# Mutations in a nanobody against a peptidase S24/S26 family protein

The starting design is a 123-residue nanobody (VHH) for which no reliable placement on its target, a peptidase S24/S26A/S26B/S26C domain-containing protein, emerges. All structures and binding outcomes here are computed; none is measured.

Target sequence: MARGDRVLGWFPVRRVRVRGPSMAPTLADGDVVVVRRSRMPAAGDVVLVRWTSRPGQLSVKRAVRPVDGGWFVLGDNEFGSTDSRELGPAEVLGVVPWRLWPRPRRLPARTPR

Starting binder: QVQLVESGGGLVQAGGSLRLSCAASGFTISGSRLGWYRQAPGKEREFVAAIGPSGSYTYYADSVKGRFTISRDNAKNTVYLQMNSLKPEDTAVYYCAVRQLLSSDVEDFEIYWGQGTQVTVSS

This is the structural model for those sequences.
């Protein structure tokens, strides 16, 4: 069983607290988001991922394209984000369609690079 | 205490070149991601260029690709922006930035900014 399955468990939807500013301006440190369990994102989705190269670390990023070993993902904070440019492929654990806190907001898809 | 001081700005004719420097103090830049942003009057600060901790990658905004080159000199604790084929649209205050990881957690970082240097490109 992959570690990602243990993080989200069997529940189809969970709340997750965003840590760090790597998704600014889309998400800020401390934002609470909804994660829908899924391993099949679309390009441009905001996703919760586990890093193949650092399996103890989870991140919220934007899916760009599938690659061997998972997905190439990037943070919206282009200068600040550590992402697939350094860490390589990421395993998608779920899609993040909404921020719930501090205010509810749909998270827009963006054109992948 | 981290400090970043930009220099090398000025007035230049369109088509000309400038080289910006950013001297860091209070830390050693090796191991840090470094970058440049710019802000024109009445506009939001926008990304220009970044260089990875070891120089292993560079990244540029589409508007400057092929014209600007970021580089680093760890011995001088300095990051540079070579700006060629300058256009009036490049007129802005240019800011040096450093992203410093605060722990082994890649999401745990701070970004520090310089005071900025003015670049004015006349037509």
């Amino acid at each position: 069983m992959a570690r990602g399955d243990r993080v989200l468990g069997w529940f189809p939807v969970r709340r997750v607290r965003v840590r760090g500013p790597s998704m600014a301006p889309t998400l800020a440190d401390g934002d609470v988001v909804v994660v829908r369990r899924s391993r099949m994102p679309a390009a441009g989705d905001v996703v919760l991922v586990r890093w193949t190269s650092r399996p103890g670390q989870l991140s919220v990023k934007r899916a760009v394209r599938p690659v061997d070993g998972g997905w190439f993902v990037l943070g919206d904070n282009e200068f600040g984000s550590t992402d697939s440019r350094e860490l390589g492929p990421a395993e998608v654990l779920g899609v993040v369609p909404w921020r719930l806190w501090p205010r509810p907001r749909r998270l827009p898809a963006r054109t992948p690079r | 205490q981290v400090q970043l001081v930009e220099s090398g700005g000025g007035l230049v004719q369109a088509g000309g070149s400038l080289r910006l420097s950013c001297a860091a103090s209070g830390f050693t830049i090796s191991g840090s991601r470094l970058g440049w942003y710019r802000q024109a009057p009445g506009k939001e600060r926008e990304f220009v260029a970044a260089i990875g901790p070891s120089g292993s990658y560079t990244y540029y905004a589409d508007s400057v690709k092929g014209r600007f080159t970021i580089s680093r000199d760890n011995a001088k604790n300095t990051v540079y922006l070579q700006m060629n084929s300058l256009k009036p649209e490049d007129t802005a205050v240019y800011y040096c930035a450093v992203r410093q990881l605060l722990s082994s957690d890649v999401e745990d970082f701070e970004i520090y900014w310089g005071q900025g240097t003015q670049v004015t490109v006349s037509s």

Numbering runs sequentially along each chain rather than by an antibody scheme. Mutations are always in the binder, and each variant is compared with its parent, the best design up to that point.

## 1. A50R/V106P

The binder with A50R/V106P is predicted to be a much stronger hit than the starting design. It adopts a defined pose, in which R50 of CDR2 lies against target F79 and forms a salt bridge with target E86, despite the nearby positive charge of target R85. In CDR3, P106 rests on target T82. Arginine offers reach and charge that alanine lacks, and proline may stiffen the loop, but their contributions cannot be separated here. Both mutations are carried forward.

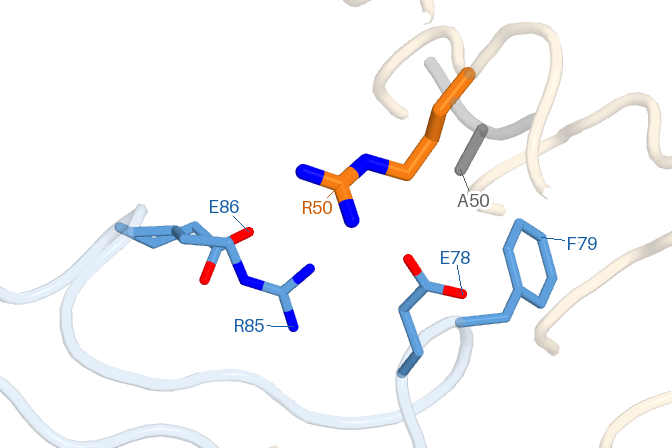
A50R near target E78, F79, R85 and E86, with the old side chain gray, the new one orange and target residues blue. Throughout, dashed lines are the polar contacts of just the one model drawn; the text follows the consensus of the predictions, so the two can differ.

## 2. I111Y

I111Y is expected to weaken binding severely. In the parent, I111 of CDR3 sits against target F79 and G80; with tyrosine, the binder has no dependable pose. The longer, polar-tipped ring probably fits poorly where a compact aliphatic group meets the target loop. I111 stays.

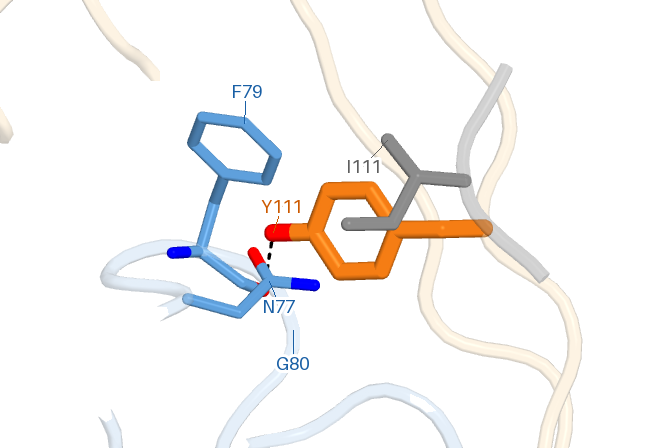
I111Y with target N77, F79 and G80.

## 3. F109V

One would expect the F109V variant to bind about as tightly as the parent. F109 of CDR3 covers target P21, S22, N77 and G80, whereas valine reaches only P21. Elsewhere, binder R50 switches its salt bridge from target E86 to E78, and binder R99 pairs with E86 while losing its hydrogen bond to the target G80 backbone. This rearrangement may offset the lost packing. The parent is unchanged.

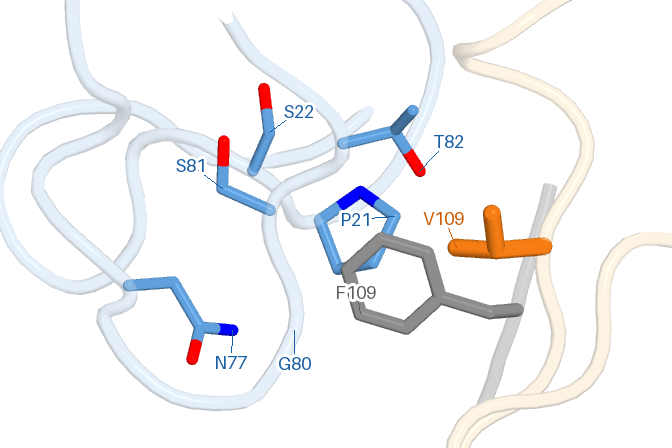
F109V with target P21, S22, N77, G80, S81 and T82.

## 4. R50L/R99S

If R50L/R99S is applied, predicted binding goes down. L50 makes packing contacts with target E78 and F79 but cannot replace the salt bridge to E86. In CDR3, R99 lies along target F79 and G80 and donates hydrogen bonds to the G80 backbone and T82; serine keeps only the F79 contact. New contacts from binder P53 and Y57 to the target helix at R85 and E86 apparently do not compensate. Either mutation could be responsible, and neither is kept.

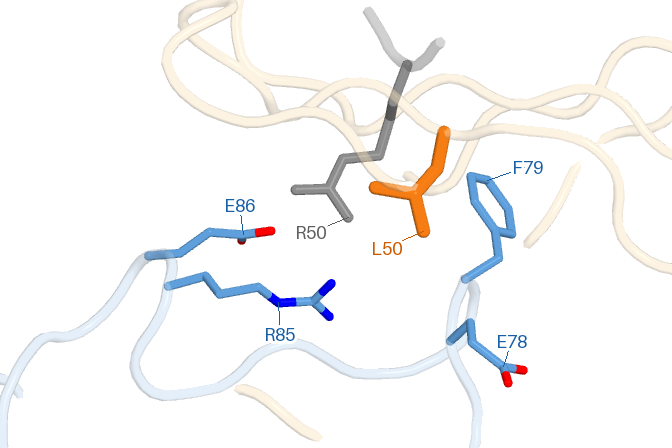
R50L with target E78, F79, R85 and E86.

## 5. L34M

The binder with L34M is a stronger predicted hit than the parent. Leucine and methionine at this CDR1 position both merely graze target F79, so the differences lie elsewhere. Binder F47 now meets F79, and binder R50 gains hydrogen bonds to the backbone of target E78 and F79, while the binder's Y37 bond to E78 and I111 contact with G80 disappear. The more flexible methionine may let neighboring residues settle better around the target loop. M34 joins the parent.

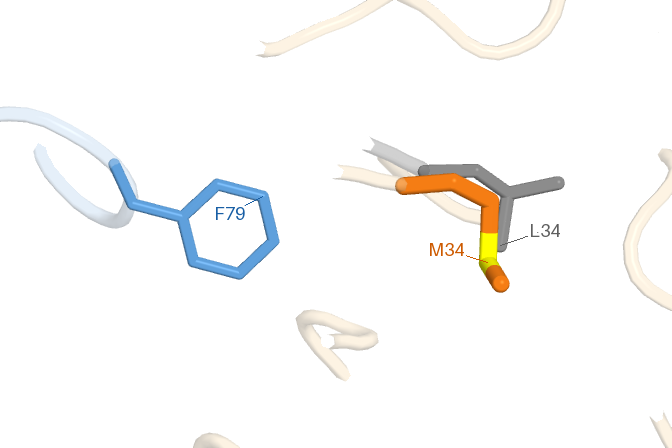
L34M with target F79.

## 6. G35I

G35I is expected to weaken binding sharply. G35 of CDR1 only brushes target F79, yet the isoleucine variant has no well-defined placement. Glycine's lack of a side chain probably leaves room for the target ring, which a branched residue would crowd. G35 is retained.

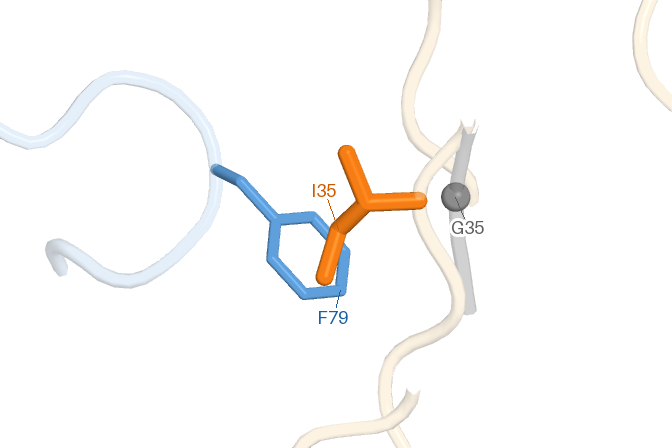
G35I with target F79, the variant laid onto the parent's pose.

## 7. D105L/P106N

One would expect the D105L/P106N variant to bind far more weakly than the parent. In the parent's CDR3, D105 forms a salt bridge with target R19 and P106 rests on target T82. The variant gives up both the negative charge and the rigid ring, and no reliable pose remains. Either loss could account for this, and both mutations are dropped.

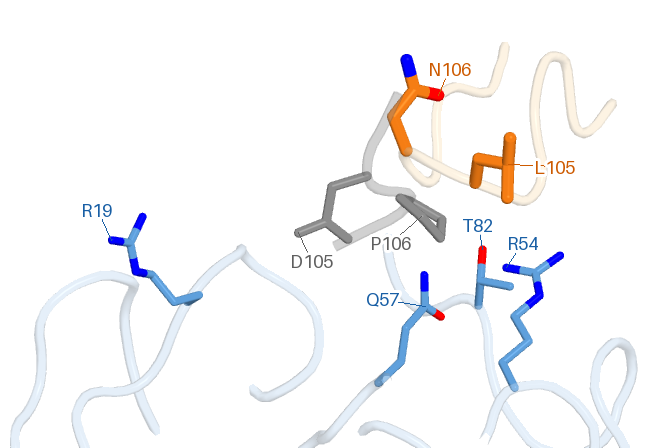
D105L/P106N with target R19, R54, Q57 and T82.

## 8. A97W

With A97W, computed binding falls steeply. Alanine and tryptophan at this base position of CDR3 both contact target F79, but the pose shifts. Binder R33 loses its packing on F79 and its hydrogen bonds to the backbone of F79 and G80. It instead engages the target E78 backbone and D83, close to the like charge of target R85. The large indole likely displaces the target loop from its seat. A97 stays.

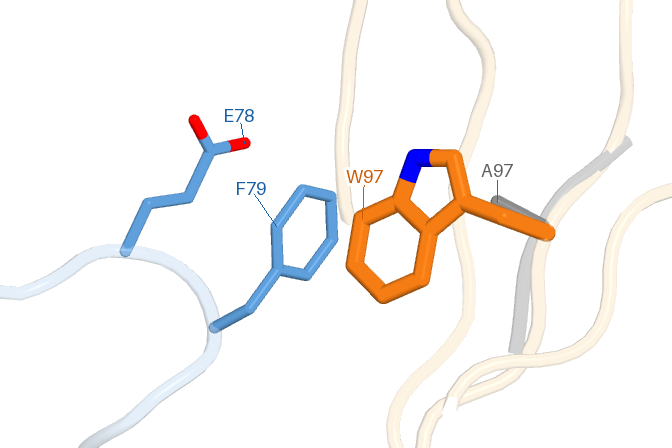
A97W with target E78 and F79, the parent binder laid onto the new pose.

## 9. F109V in the M34 background

The binder with F109V is now predicted to be a weaker hit than the parent. Valine again keeps target P21 and loses S22, N77 and G80. This time binder F47 also comes away from target E78 and F79, and binder R33 loses its hydrogen bond to the G80 backbone. Gains include a salt bridge from binder R50 to target E78 and a backbone hydrogen bond from binder S104 to target R54. A mutation that is neutral in one background can thus be costly in another, perhaps because this parent has a closer fit to lose. F109 is kept.

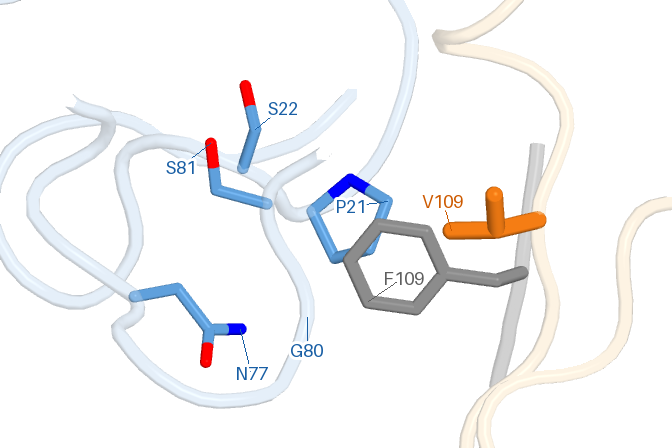
F109V with target P21, S22, N77, G80 and S81.

## 10. R99F

R99F is expected to weaken binding greatly, and the variant finds no convincing pose. R99 combines packing along target F79 and G80 with hydrogen bonds to the G80 backbone and T82. Phenylalanine offers a packing surface but no side-chain donor. Together with variant 4, this suggests that the position needs both length and hydrogen bonding. The parent stands.

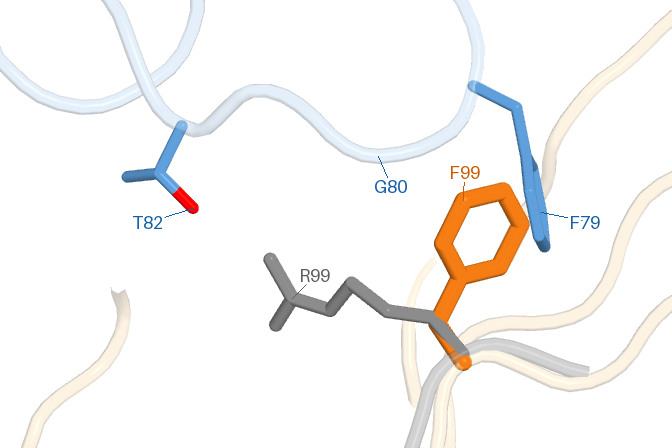
R99F with target F79, G80 and T82, the variant laid onto the parent's pose.

## 11. M34A/R50A

One would expect the M34A/R50A variant to bind much more weakly than the parent. Its position on the target is unresolved. M34 has only marginal contact with target F79, whereas R50 lies against that ring, bonds to the backbone of target E78, F79 and S81, and pairs with E86. Losing this network is a plausible cause, but shortening M34 could also disturb packing within the nanobody. Neither mutation is adopted.

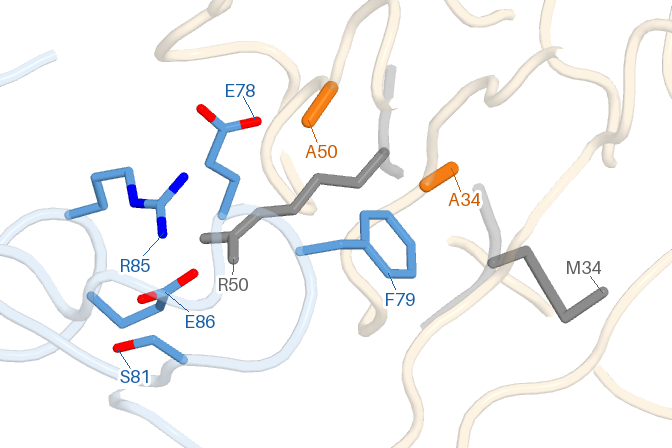
M34A/R50A with target E78, F79, S81, R85 and E86.

## 12. E107Y

If E107Y is applied, modelled binding drops markedly. E107 of CDR3 forms hydrogen bonds with target S22 and S59 and a salt bridge with K61, the last two on a target strand. With tyrosine, no trustworthy pose is obtained. A bulky, neutral ring seems ill suited to this polar site and its lysine. E107 remains.

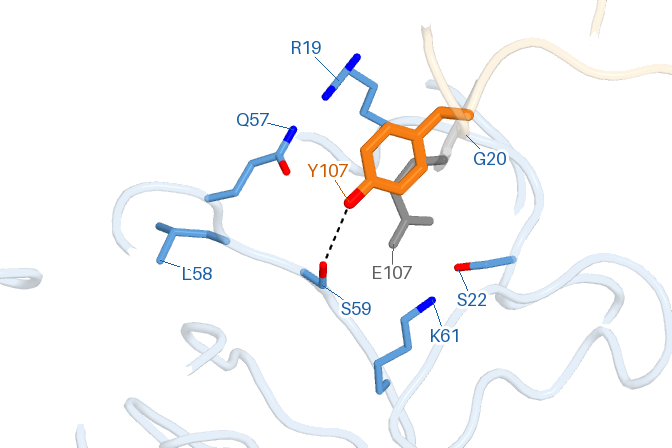
E107Y with target R19, G20, S22, Q57, L58, S59 and K61.

## 13. E107S

The binder with E107S is a far weaker predicted hit than the parent. Serine loses the bonds to target S22, S59 and K61 and only skims R19, G20 and P21. Since a small neutral residue also fares badly, bulk alone is unlikely to explain variant 12; the negative charge facing K61 probably matters. The mutation is discarded.

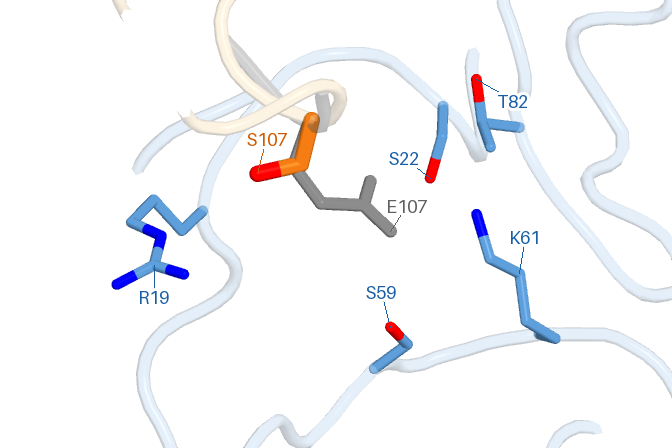
E107S with target R19, S22, S59, K61 and T82.

## 14. F109W

F109W is expected to weaken binding substantially. Tryptophan keeps the contacts with target P21, S22 and G80 but misses N77, and binder Y59 loses its hydrogen bond to the target R85 backbone. These modest changes do not fully explain so large a decline. Given the valine variants, the site appears to suit a phenyl ring best in this background. F109 stays.

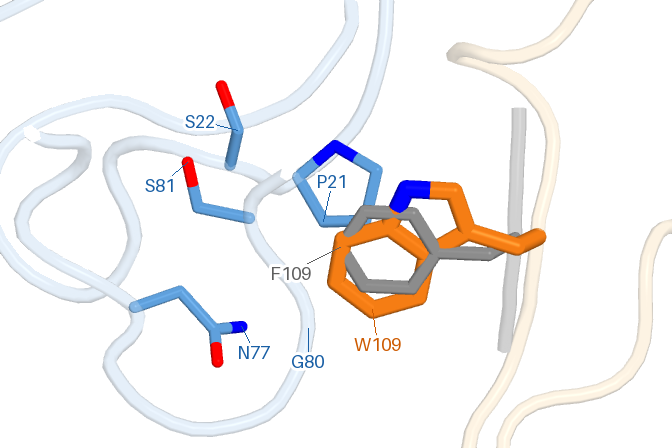
F109W with target P21, S22, N77, G80 and S81.

## 15. P106S

One would expect the P106S variant to bind far less tightly than the parent. Proline contacts only target T82, yet serine leaves the binder without a settled pose. This single mutation isolates a position previously changed only in pairs. The designs with valine or asparagine here also lack a clear pose, consistent with proline shaping CDR3 so that its acidic neighbors face the target. P106 is retained.

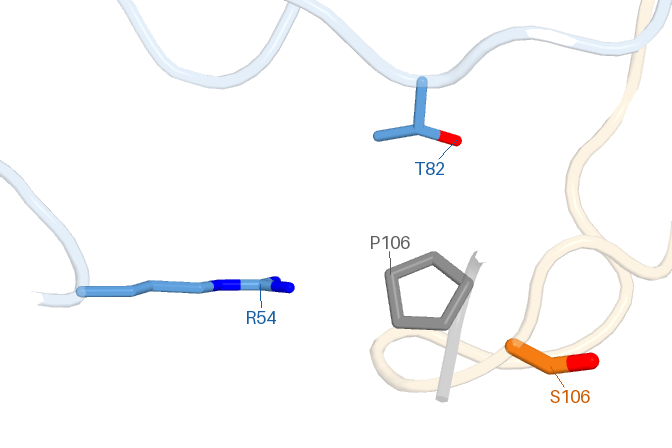
P106S with target R54 and T82.

## 16. E107D

If E107D is applied, predicted binding goes up. Aspartate preserves the hydrogen bond to target S59 and the salt bridge with K61, while giving up the bond to S22. The contacts alone do not explain the gain, although a shorter acid may hold the essential charge in place with less flexibility. D107 is carried forward.

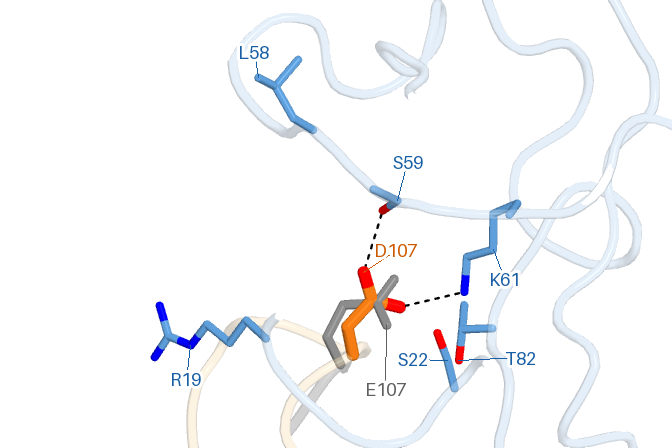
E107D with target R19, S22, L58, S59, K61 and T82.

## Final design and interface preferences

The best design is L34M/A50R/V106P/E107D. It has a well-defined computed interface and is predicted to bind far better than the starting design.

Final binder: QVQLVESGGGLVQAGGSLRLSCAASGFTISGSRMGWYRQAPGKEREFVARIGPSGSYTYYADSVKGRFTISRDNAKNTVYLQMNSLKPEDTAVYYCAVRQLLSSDPDDFEIYWGQGTQVTVSS

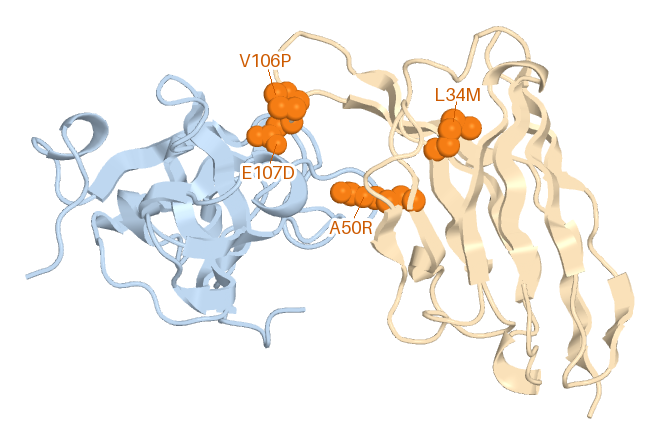
The final complex, with the target pale blue, the binder pale orange and side chains that differ from the start as orange spheres.

The predictions favor a binder that encloses target F79 and hydrogen-bonds to the loop around it. Binder Y37, F47, A97 and I111 surround the ring. Binder R33, R50 and R99 add packing and donate to the loop backbone, with R33 and R50 also pairing with target E86, while binder Y59 holds target R85. Small residues are preferred at binder positions 35 and 97, isoleucine at 111, and methionine over leucine at 34.

Along the rest of CDR3, the predictions favor proline at 106, phenylalanine at 109 against target P21, S22, N77 and G80, and negative charge opposite the target's basic residues. An acid at 107, preferably aspartate, meets target K61. Binder D105 and D108 pair with target R19, although neither is tested alone. The changes to avoid are added bulk at 35, 97 or 111, replacement of the interface arginines or P106, a neutral residue at 107, and a side chain smaller or larger than phenylalanine at 109.